# Fitting a nanobody to a greasy, acid-dotted helical surface on a DUF222 protein

The target is a DUF222 domain-containing protein from Paracoccus, and the binder is a nanobody. The site poses a mixed chemical problem. Most of it is helix surface, where small alanines and threonines leave shallow, partly greasy ground, and a short loop adds a tryptophan and a phenylalanine. Scattered among these are acidic side chains that carry negative charge. A binder has to cover the greasy parts without leaving the acids unanswered. The structures are modelled, and every effect on binding described here is a computed interface score, not a laboratory measurement.

Target sequence: MSVHDEAILRMLAQMDARQARIEAMLAQVIGGGKASVEHDLVQQVADLTAGEWFAARELWATIGEMRTAAEATGEPVPDIAQAFDDLGLASTKSLGRWLAVQDPAVVQRTEKTRDGLLWRVVTLAG

Starting nanobody sequence: QVQLQESGGGLVQPGGSLRLSCAASGTTYGSFILGWYRQAPGKERELVASIRLSGTTRYAESVEGRFTISRDNVKNTLYLQMNSLKPEDTAMYYCRDKSGDSWGQGTQVTVSS

The predicted pose of the binder on its target:
């Protein structure tokens, strides 16, 4: 690994940390917080996927189907789709990054060669 | 609020076929995993088949090769084509949206000579 690669990775990590801190500060100001939305989203993903293994692109596509169906019927988007918007999860890539920073006891992963990582969200009763 | 309604059950002779349908009514039907389950008298409810958004399907070993699950997102309908029916397929069949933890009321399938 080159010195330039390490510097780039450190800069990206610092940017991610600053973004997370700014979001936490905004959550404190607006009284509900990003932390509450993130906790709820982890549980909603657990409920949606029902303990099954999934690729990030499959979850992303499911949320997209929900938005398309809501638009077609004039119904509001489901809460889970709104939470994606609230947390800025706007792509399969950002969703994958979000999954990767969660508690690994709750958001589990495998290695996968051509199809990327598989994820599973497990929450114990309570 | 989503309601799931099964149809297509009935009495059929061994070797026959039935096609079950599950229609969602009420709000928009969006689901990562949809499935058919069955419960025979005195037994626990078991998975028969499931279908994911990607189109990937999973079948119980006892029905693989004989049953086909499919979904039609335009009609908001889940199907189960059941061929080569056997007496042991006799059960109440339930449609489930596993994501929303929703169940239909069930449709009876009876396979009897």
């Amino acid at each position: 690994m080159s010195v330039h690669d390490e510097a780039i990775l450190r800069m990206l990590a610092q940017m991610d940390a600053r973004q997370a801190r700014i979001e936490a500060m905004l959550a404190q100001v607006i009284g509900g917080g990003k932390a509450s939305v993130e906790h709820d989203l982890v549980q909603q993903v657990a409920d949606l996927t029902a303990g099954e293994w999934f690729a990030a692109r499959e979850l992303w596509a499911t949320i997209g189907e929900m938005r398309t169906a809501a638009e077609a019927t004039g119904e509001p988007v489901p809460d889970i789709a709104q939470a994606f918007d609230d947390l800025g999860l706007a792509s399969t890539k950002s969703l994958g990054r979000w999954l990767a920073v969660q508690d690994p006891a709750v958001v589990q992963r495998t290695e996968k060669t051509r199809d990327g990582l598989l994820w599973r969200v497990v929450t114990l009763a309570g | 609020q989503v309601q799931l309604q099964e149809s297509g059950g009935g009495l059929v002779q061994p070797g026959g076929s039935l096609r079950l349908s599950c229609a969602a009514s009420g709000t928009t039907y969006g689901s990562f995993i949809l499935g058919w389950y069955r419960q025979a008298p005195g037994k626990e409810r078991e998975l028969v088949a499931s279908i994911r958004l990607s189109g990937t399907t999973r079948y119980a070993e006892s029905v693989e090769g004989r049953f086909t699950i499919s979904r039609d997102n335009v009609k908001n309908t889940l199907y189960l084509q059941m061929n080569s029916l056997k007496p042991e397929d006799t059960a109440m069949y339930y449609c489930r949206d596993k994501s929303g933890d929703s169940w239909g009321q069930g449709t009876q399938v009876t396979v009897s000579s």

Numbering runs sequentially along each chain, so it differs from the usual antibody schemes. In the starting model, F32 in the binder's CDR1 lay against the target's L48, T49, F54, E58 and T62, with I33 beside it on E52. In CDR2, R52 paired with the target's E58 and hydrogen-bonded to the backbone of W53, S54 hydrogen-bonded to E58, L53 rested on T62 and E65, and R58 paired with E52. In CDR3, K98 paired with E52 and touched A50, while S99 held the backbone of L48.

## T to Q at position 28

This CDR1 substitution left predicted affinity essentially unchanged. T28 had only grazed the target's A69, A70 and E75, and Q28 only grazed D79. Swapping one polar, uncharged side chain for another at the rim probably offered little to gain or lose. The parent sequence kept T28.

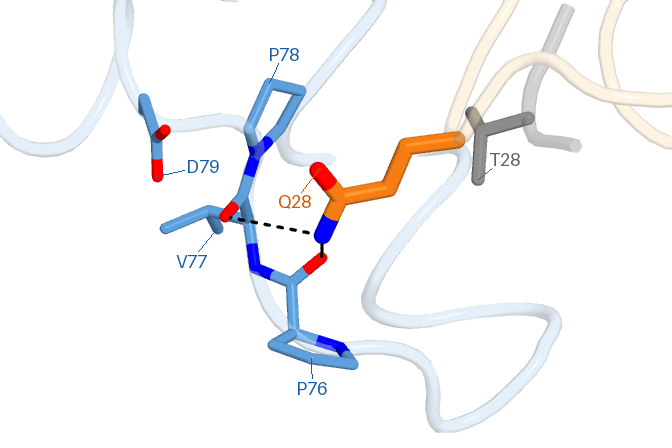
T to Q at position 28, old side chain gray and new one orange, near the target's P76, V77, P78 and D79 in blue, with the old binder laid onto the new pose. The close-ups each come from a single predicted structure, whose polar contacts are dashed; the text goes by what most predictions agree on, which may be fewer bonds.

## K to D at position 98

Reversing the charge at this CDR3 position put the mutant behind in the prediction. K98 had formed a salt bridge with the target's E52 and touched A50; D98 could not be placed reliably. An acid facing an acid would be expected to repel, which likely explains the drop. K98 stayed.

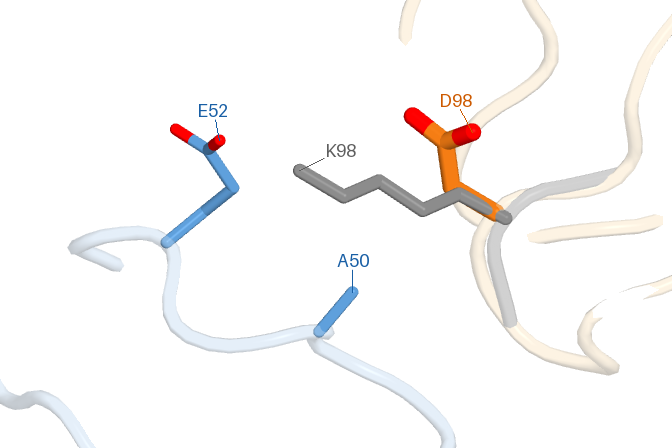
K to D at position 98, near the target's A50 and E52, with the variant laid onto the earlier design's pose.

## S to F at position 31 with F to Y at position 32

This CDR1 pair was expected to hurt binding. S31 had made no steady contact, whereas F32 covered the target's L48, T49, F54, E58 and T62. Neither new side chain settled into a trustworthy position. The added bulk at 31 and the added hydroxyl at 32 are both plausible culprits, and the pair cannot separate them. The parent sequence was unchanged.

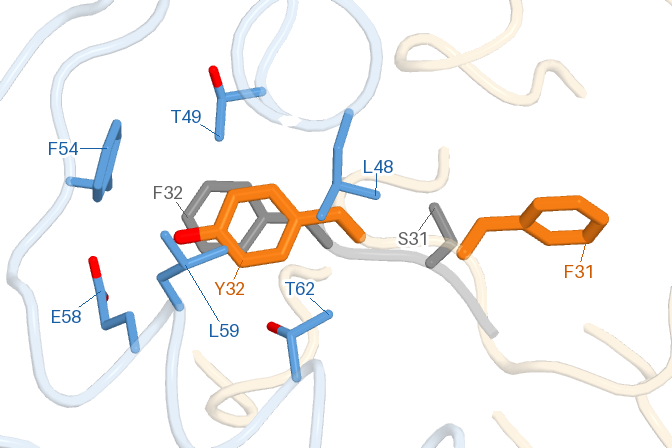
S to F at position 31 and F to Y at position 32, near the target's L48, T49, F54, E58, L59 and T62.

## R to H at position 58 with S to F at position 99

Predicted affinity fell for this mutant, which altered CDR2 and CDR3 together. R58 had paired with the target's E52, and S99 had hydrogen-bonded to the backbone of L48 while resting on that residue. The model gave no dependable placement for H58 or F99. Histidine carries positive charge less reliably than arginine, and phenylalanine's side chain cannot hydrogen-bond as serine's does, so either loss may have contributed. Both substitutions were dropped.

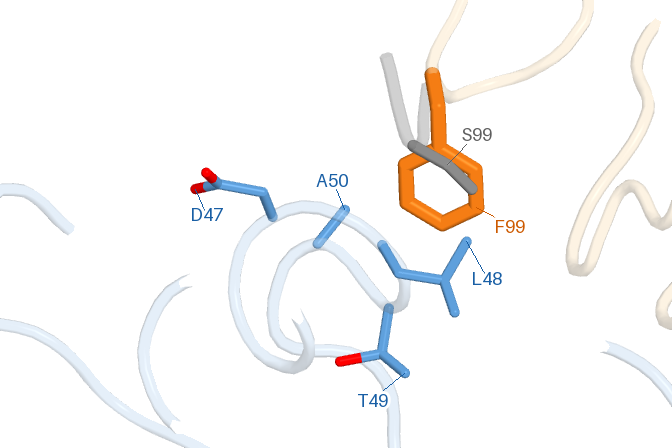
S to F at position 99, near the target's D47, L48, T49 and A50.

## I to R at position 33 with R to Y at position 52

Moving the arginine from CDR2 to CDR1, in effect, left the mutant behind in the prediction. I33 had rested on the target's E52, and R52 had bridged to E58 and hydrogen-bonded to the backbone of W53. Contacts for the replacements were too uncertain to read. Tyrosine has no positive charge to offer E58, which may be part of the reason, though the two effects remain entangled. The parent sequence stood.

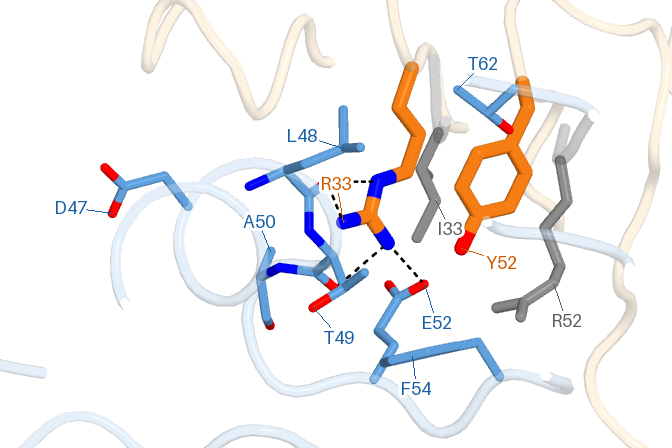
I to R at position 33 and R to Y at position 52, near the target's D47, L48, T49, A50, E52, F54 and T62.

## L to M at position 53 with S to R at position 99

This mutant came out ahead in the prediction and became the parent sequence. In CDR2, M53 kept the contacts of L53 with the target's T62 and E65. In CDR3, R99 gave up the hydrogen bond to the backbone of L48 and only grazed D47 and L48. Positive charge near D47 may have helped, but the gain belongs to the pair.

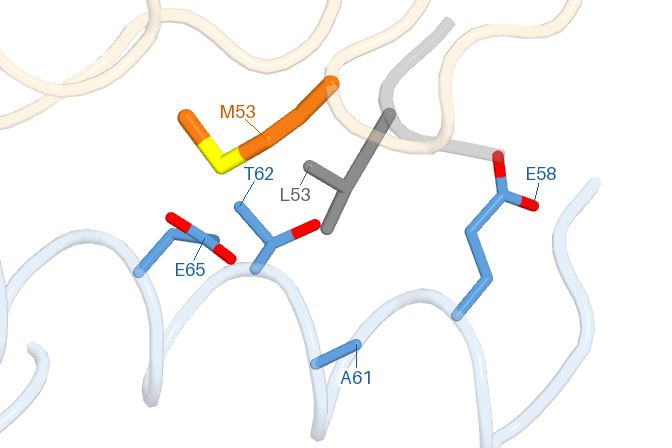
L to M at position 53, near the target's E58, A61, T62 and E65.

## I to R at position 33 with R to Y at position 52, on the new parent

Repeated in this background, the pair sharply lowered predicted affinity. R52 now formed salt bridges with both E52 and E58 of the target, besides its hydrogen bond to the backbone of W53, while I33 still rested on E52. Again neither new residue had a reliable pose. With two acids now served by R52, losing its charge probably cost more, although I33R was changed too. Both residues were retained.

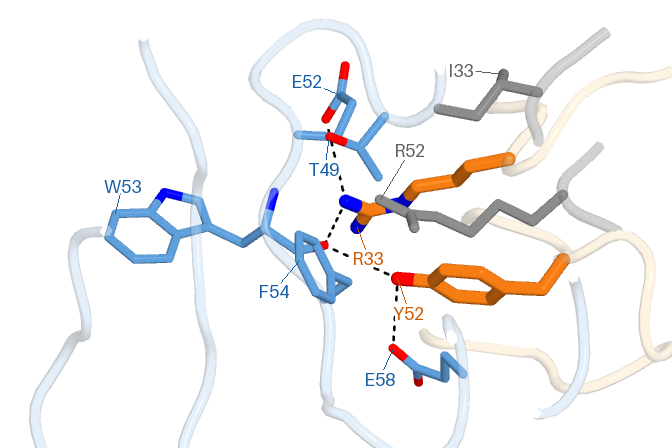
I to R at position 33 and R to Y at position 52 in the new parent, near the target's T49, E52, W53, F54 and E58.

## R to S at position 52 with K to L at position 98

Removing two positive charges, one from CDR2 and one from CDR3, left the mutant far behind in the prediction. R52 had answered the target's E52 and E58 and held the backbone of W53; K98 had also paired with E52 and touched A50. S52 and L98 had no clear placement. Neither can form a salt bridge, leaving the acids poorly compensated. The parent sequence kept both basic residues.

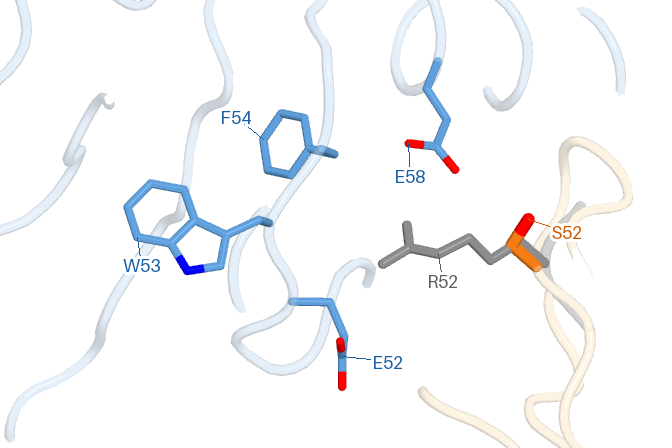
R to S at position 52, near the target's E52, W53, F54 and E58, with the variant laid onto the earlier design's pose.

## Y to N at position 29 with R to Y at position 52

This CDR1 and CDR2 combination was expected to hurt binding badly. Y29 had rested on the target's M66 and P78, and R52 had kept its links to E52, E58 and W53. The new side chains could not be positioned with confidence. Loss of the arginine's charge is again a likely contributor, but the change at 29 was not tested apart from it. Neither substitution was kept.

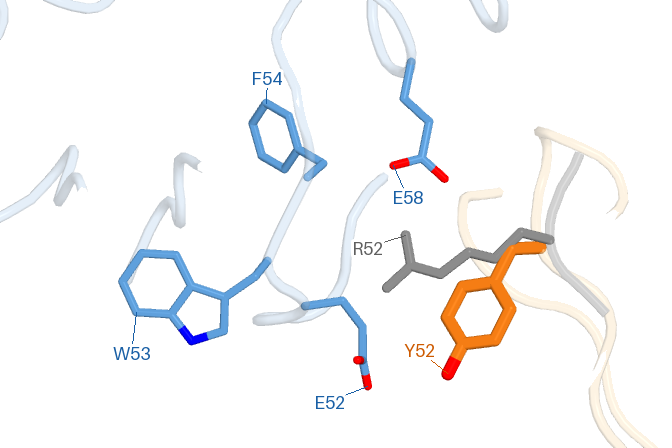
R to Y at position 52, near the target's E52, W53, F54 and E58, with the variant laid onto the earlier design's pose.

## F to K at position 32

Predicted affinity dropped steeply with this single CDR1 substitution. F32 had covered the target's L48, T49, E58 and T62, and K32 found no reliable place there. Lysine could in principle attract E58, but a charged, flexible chain is a poor substitute for an aromatic ring on a largely greasy patch. F32 remained.

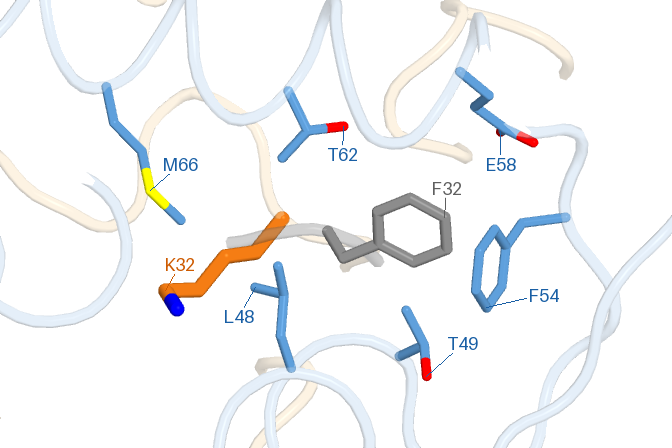
F to K at position 32, near the target's L48, T49, F54, E58, T62 and M66, with the variant laid onto the earlier design's pose.

## M to Y at position 53 with S to A at position 54

These neighboring CDR2 substitutions raised predicted affinity, and the mutant became the parent sequence. Y53 kept the contacts with the target's T62 and E65 and added M66. A54 exchanged a slight touch on E58 for slight touches on A61 and T62, and the binder's framework residue V74 gained contact with A69. The larger aromatic side chain plausibly covered more surface, though A54 shares the credit.

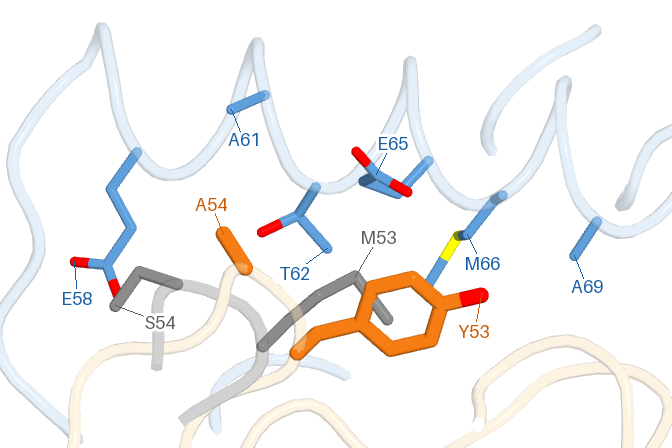
M to Y at position 53 and S to A at position 54, near the target's E58, A61, T62, E65, M66 and A69.

## G to A at position 30

Adding one methyl group in CDR1 caused predicted affinity to decrease. Both G30 and A30 merely brushed the target's L48 and M66, so the contacts do not explain the loss. G30 was kept.

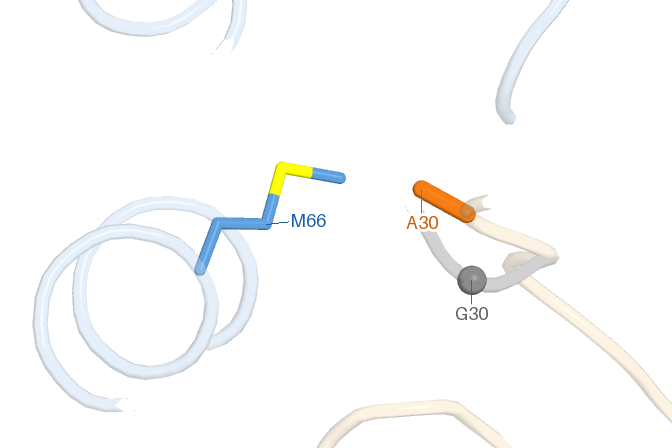
G to A at position 30, near the target's M66.

## F to T at position 32 with Y to L at position 53

Replacing both aromatic residues put the mutant far behind in the prediction. F32 had covered the target's L48, T49, F54, E58 and T62, and Y53 had covered T62, E65 and M66. The modelled positions of T32 and L53 were too uncertain to interpret. Both replacements are smaller and lack a ring, so lost coverage is a reasonable inference. The parent sequence kept its aromatic pair.

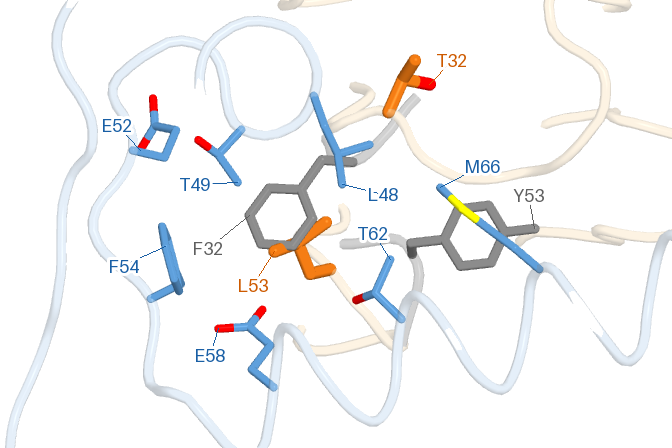
F to T at position 32 and Y to L at position 53, near the target's L48, T49, E52, F54, E58, T62 and M66, with the variant laid onto the earlier design's pose.

## G to T at position 100

This CDR3 substitution was expected to help, and T100 entered the parent sequence. Neither G100 nor T100 made steady contact with the target, so the interface offers no direct explanation for the gain.

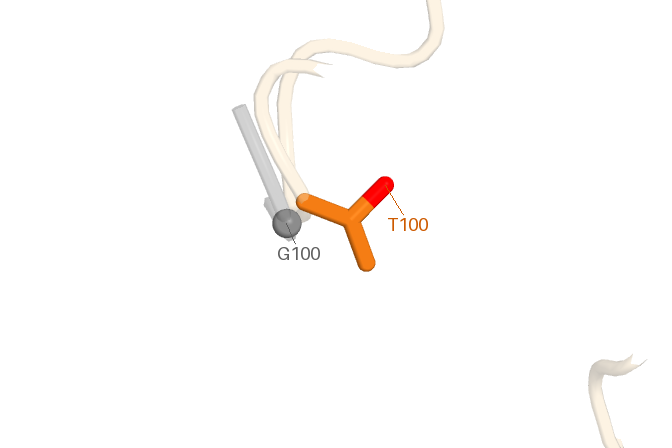
G to T at position 100, with no target residue close enough to be drawn.

## F to L at position 32

Even this greasy-for-greasy exchange in CDR1 brought a large fall in predicted affinity. F32 had been covering the target's L48, T49, F54, E58 and T62, while L32 had no dependable pose. Leucine is hydrophobic but smaller and not aromatic, which suggests that greasiness alone was insufficient. F32 was retained.

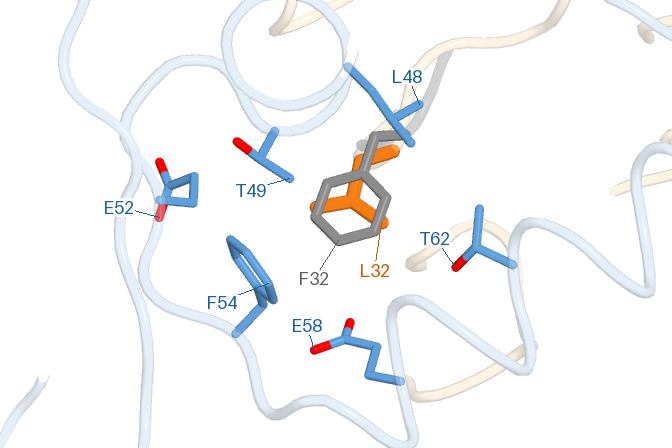
F to L at position 32, near the target's L48, T49, E52, F54, E58 and T62.

## Y to R at position 29 with I to V at position 33

This CDR1 pair moved ahead in the prediction and was carried forward. Y29 had touched the target's L48, M66 and P78, whereas R29 made no steady contact. V33 preserved the contact of I33 with E52, and the unchanged K98 now rested on E52 as well. That closer approach by K98 may have offset what was lost at 29, but the pair does not show which substitution mattered.

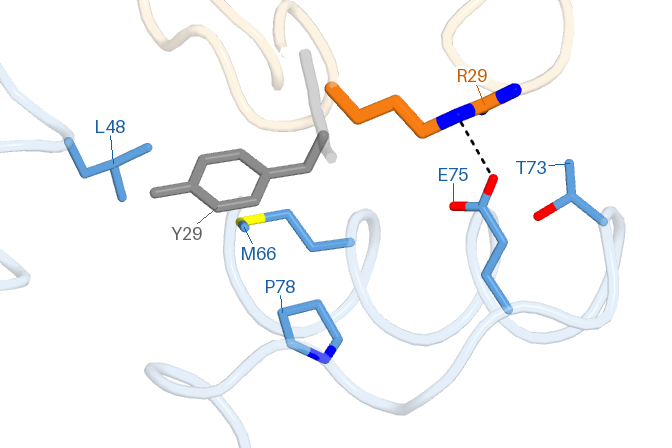
Y to R at position 29, near the target's L48, M66, T73, E75 and P78.

## R to I at position 29 with Y to L at position 53

Predicted affinity fell heavily for this mutant. R29 had no steady contact to lose, while Y53 had rested on the target's T62, E65 and M66. Neither I29 nor L53 was placed convincingly. Losing the aromatic ring at 53 is the likelier cause, though not an isolated one. The parent sequence was left as it was.

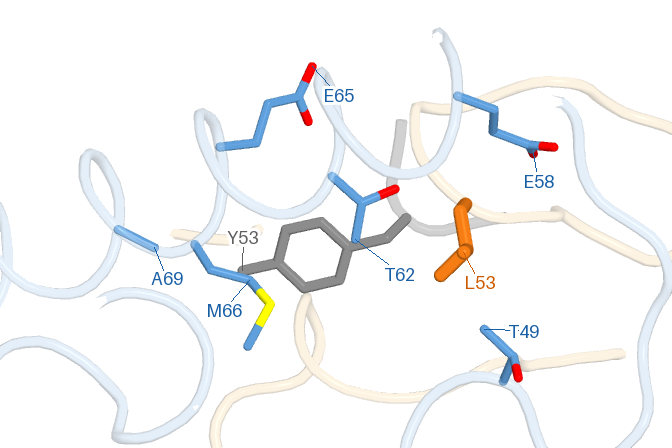
Y to L at position 53, near the target's T49, E58, T62, E65, M66 and A69, with the variant laid onto the earlier design's pose.

## The final design

The best design was therefore the mutant that introduced R29 and V33, on top of Y53, A54, R99 and T100. Its predicted affinity was far above the starting nanobody's, and its modelled interface carries moderate confidence.

Final nanobody sequence: QVQLQESGGGLVQPGGSLRLSCAASGTTRGSFVLGWYRQAPGKERELVASIRYAGTTRYAESVEGRFTISRDNVKNTLYLQMNSLKPEDTAMYYCRDKRTDSWGQGTQVTVSS

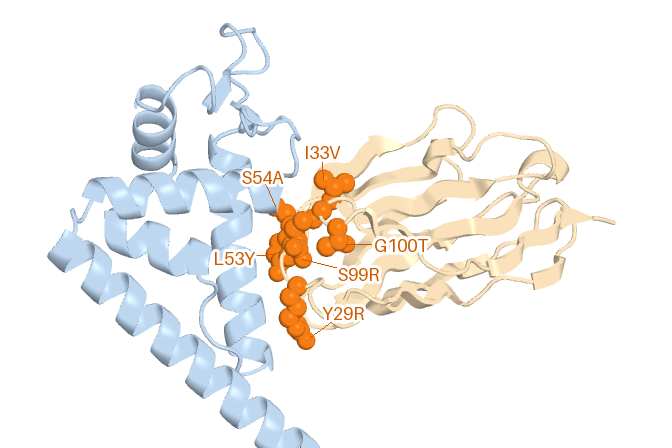
The whole final complex, target pale blue and binder pale orange, with the side chains that differ from the start as orange spheres.

## What this target wants from a binder

The predictions favor an aromatic anchor at position 32, against the target's L48, T49, F54, E58 and T62. Phenylalanine is the choice to keep: lysine and leucine each failed alone in the prediction, and threonine and tyrosine fell behind in pairs.

They also favor positive charge facing the acids. R52 reaches E52 and E58 and holds the backbone of W53; every mutant lacking it fell behind, though always with a second change. K98 serves E52, and an acid there was unfavorable by itself. At position 99, arginine, near D47, arrived in a favorable pair, while phenylalanine appeared in an unfavorable one.

Position 53 suits a broad aromatic side chain over T62, E65 and M66. Tyrosine came in with a gain, and both mutants that replaced it with leucine dropped sharply, but no test isolated it. Beside it, a small alanine at 54 is compatible with A61. At 33, a modest hydrophobic residue such as valine or isoleucine fits against E52, whereas arginine appeared only in mutants that fell behind.

The predictions advise against trimming the aromatic residues, removing or reversing the basic ones, or adding even a methyl group at G30. The benefit of T100 is worth keeping but remains unexplained by contacts.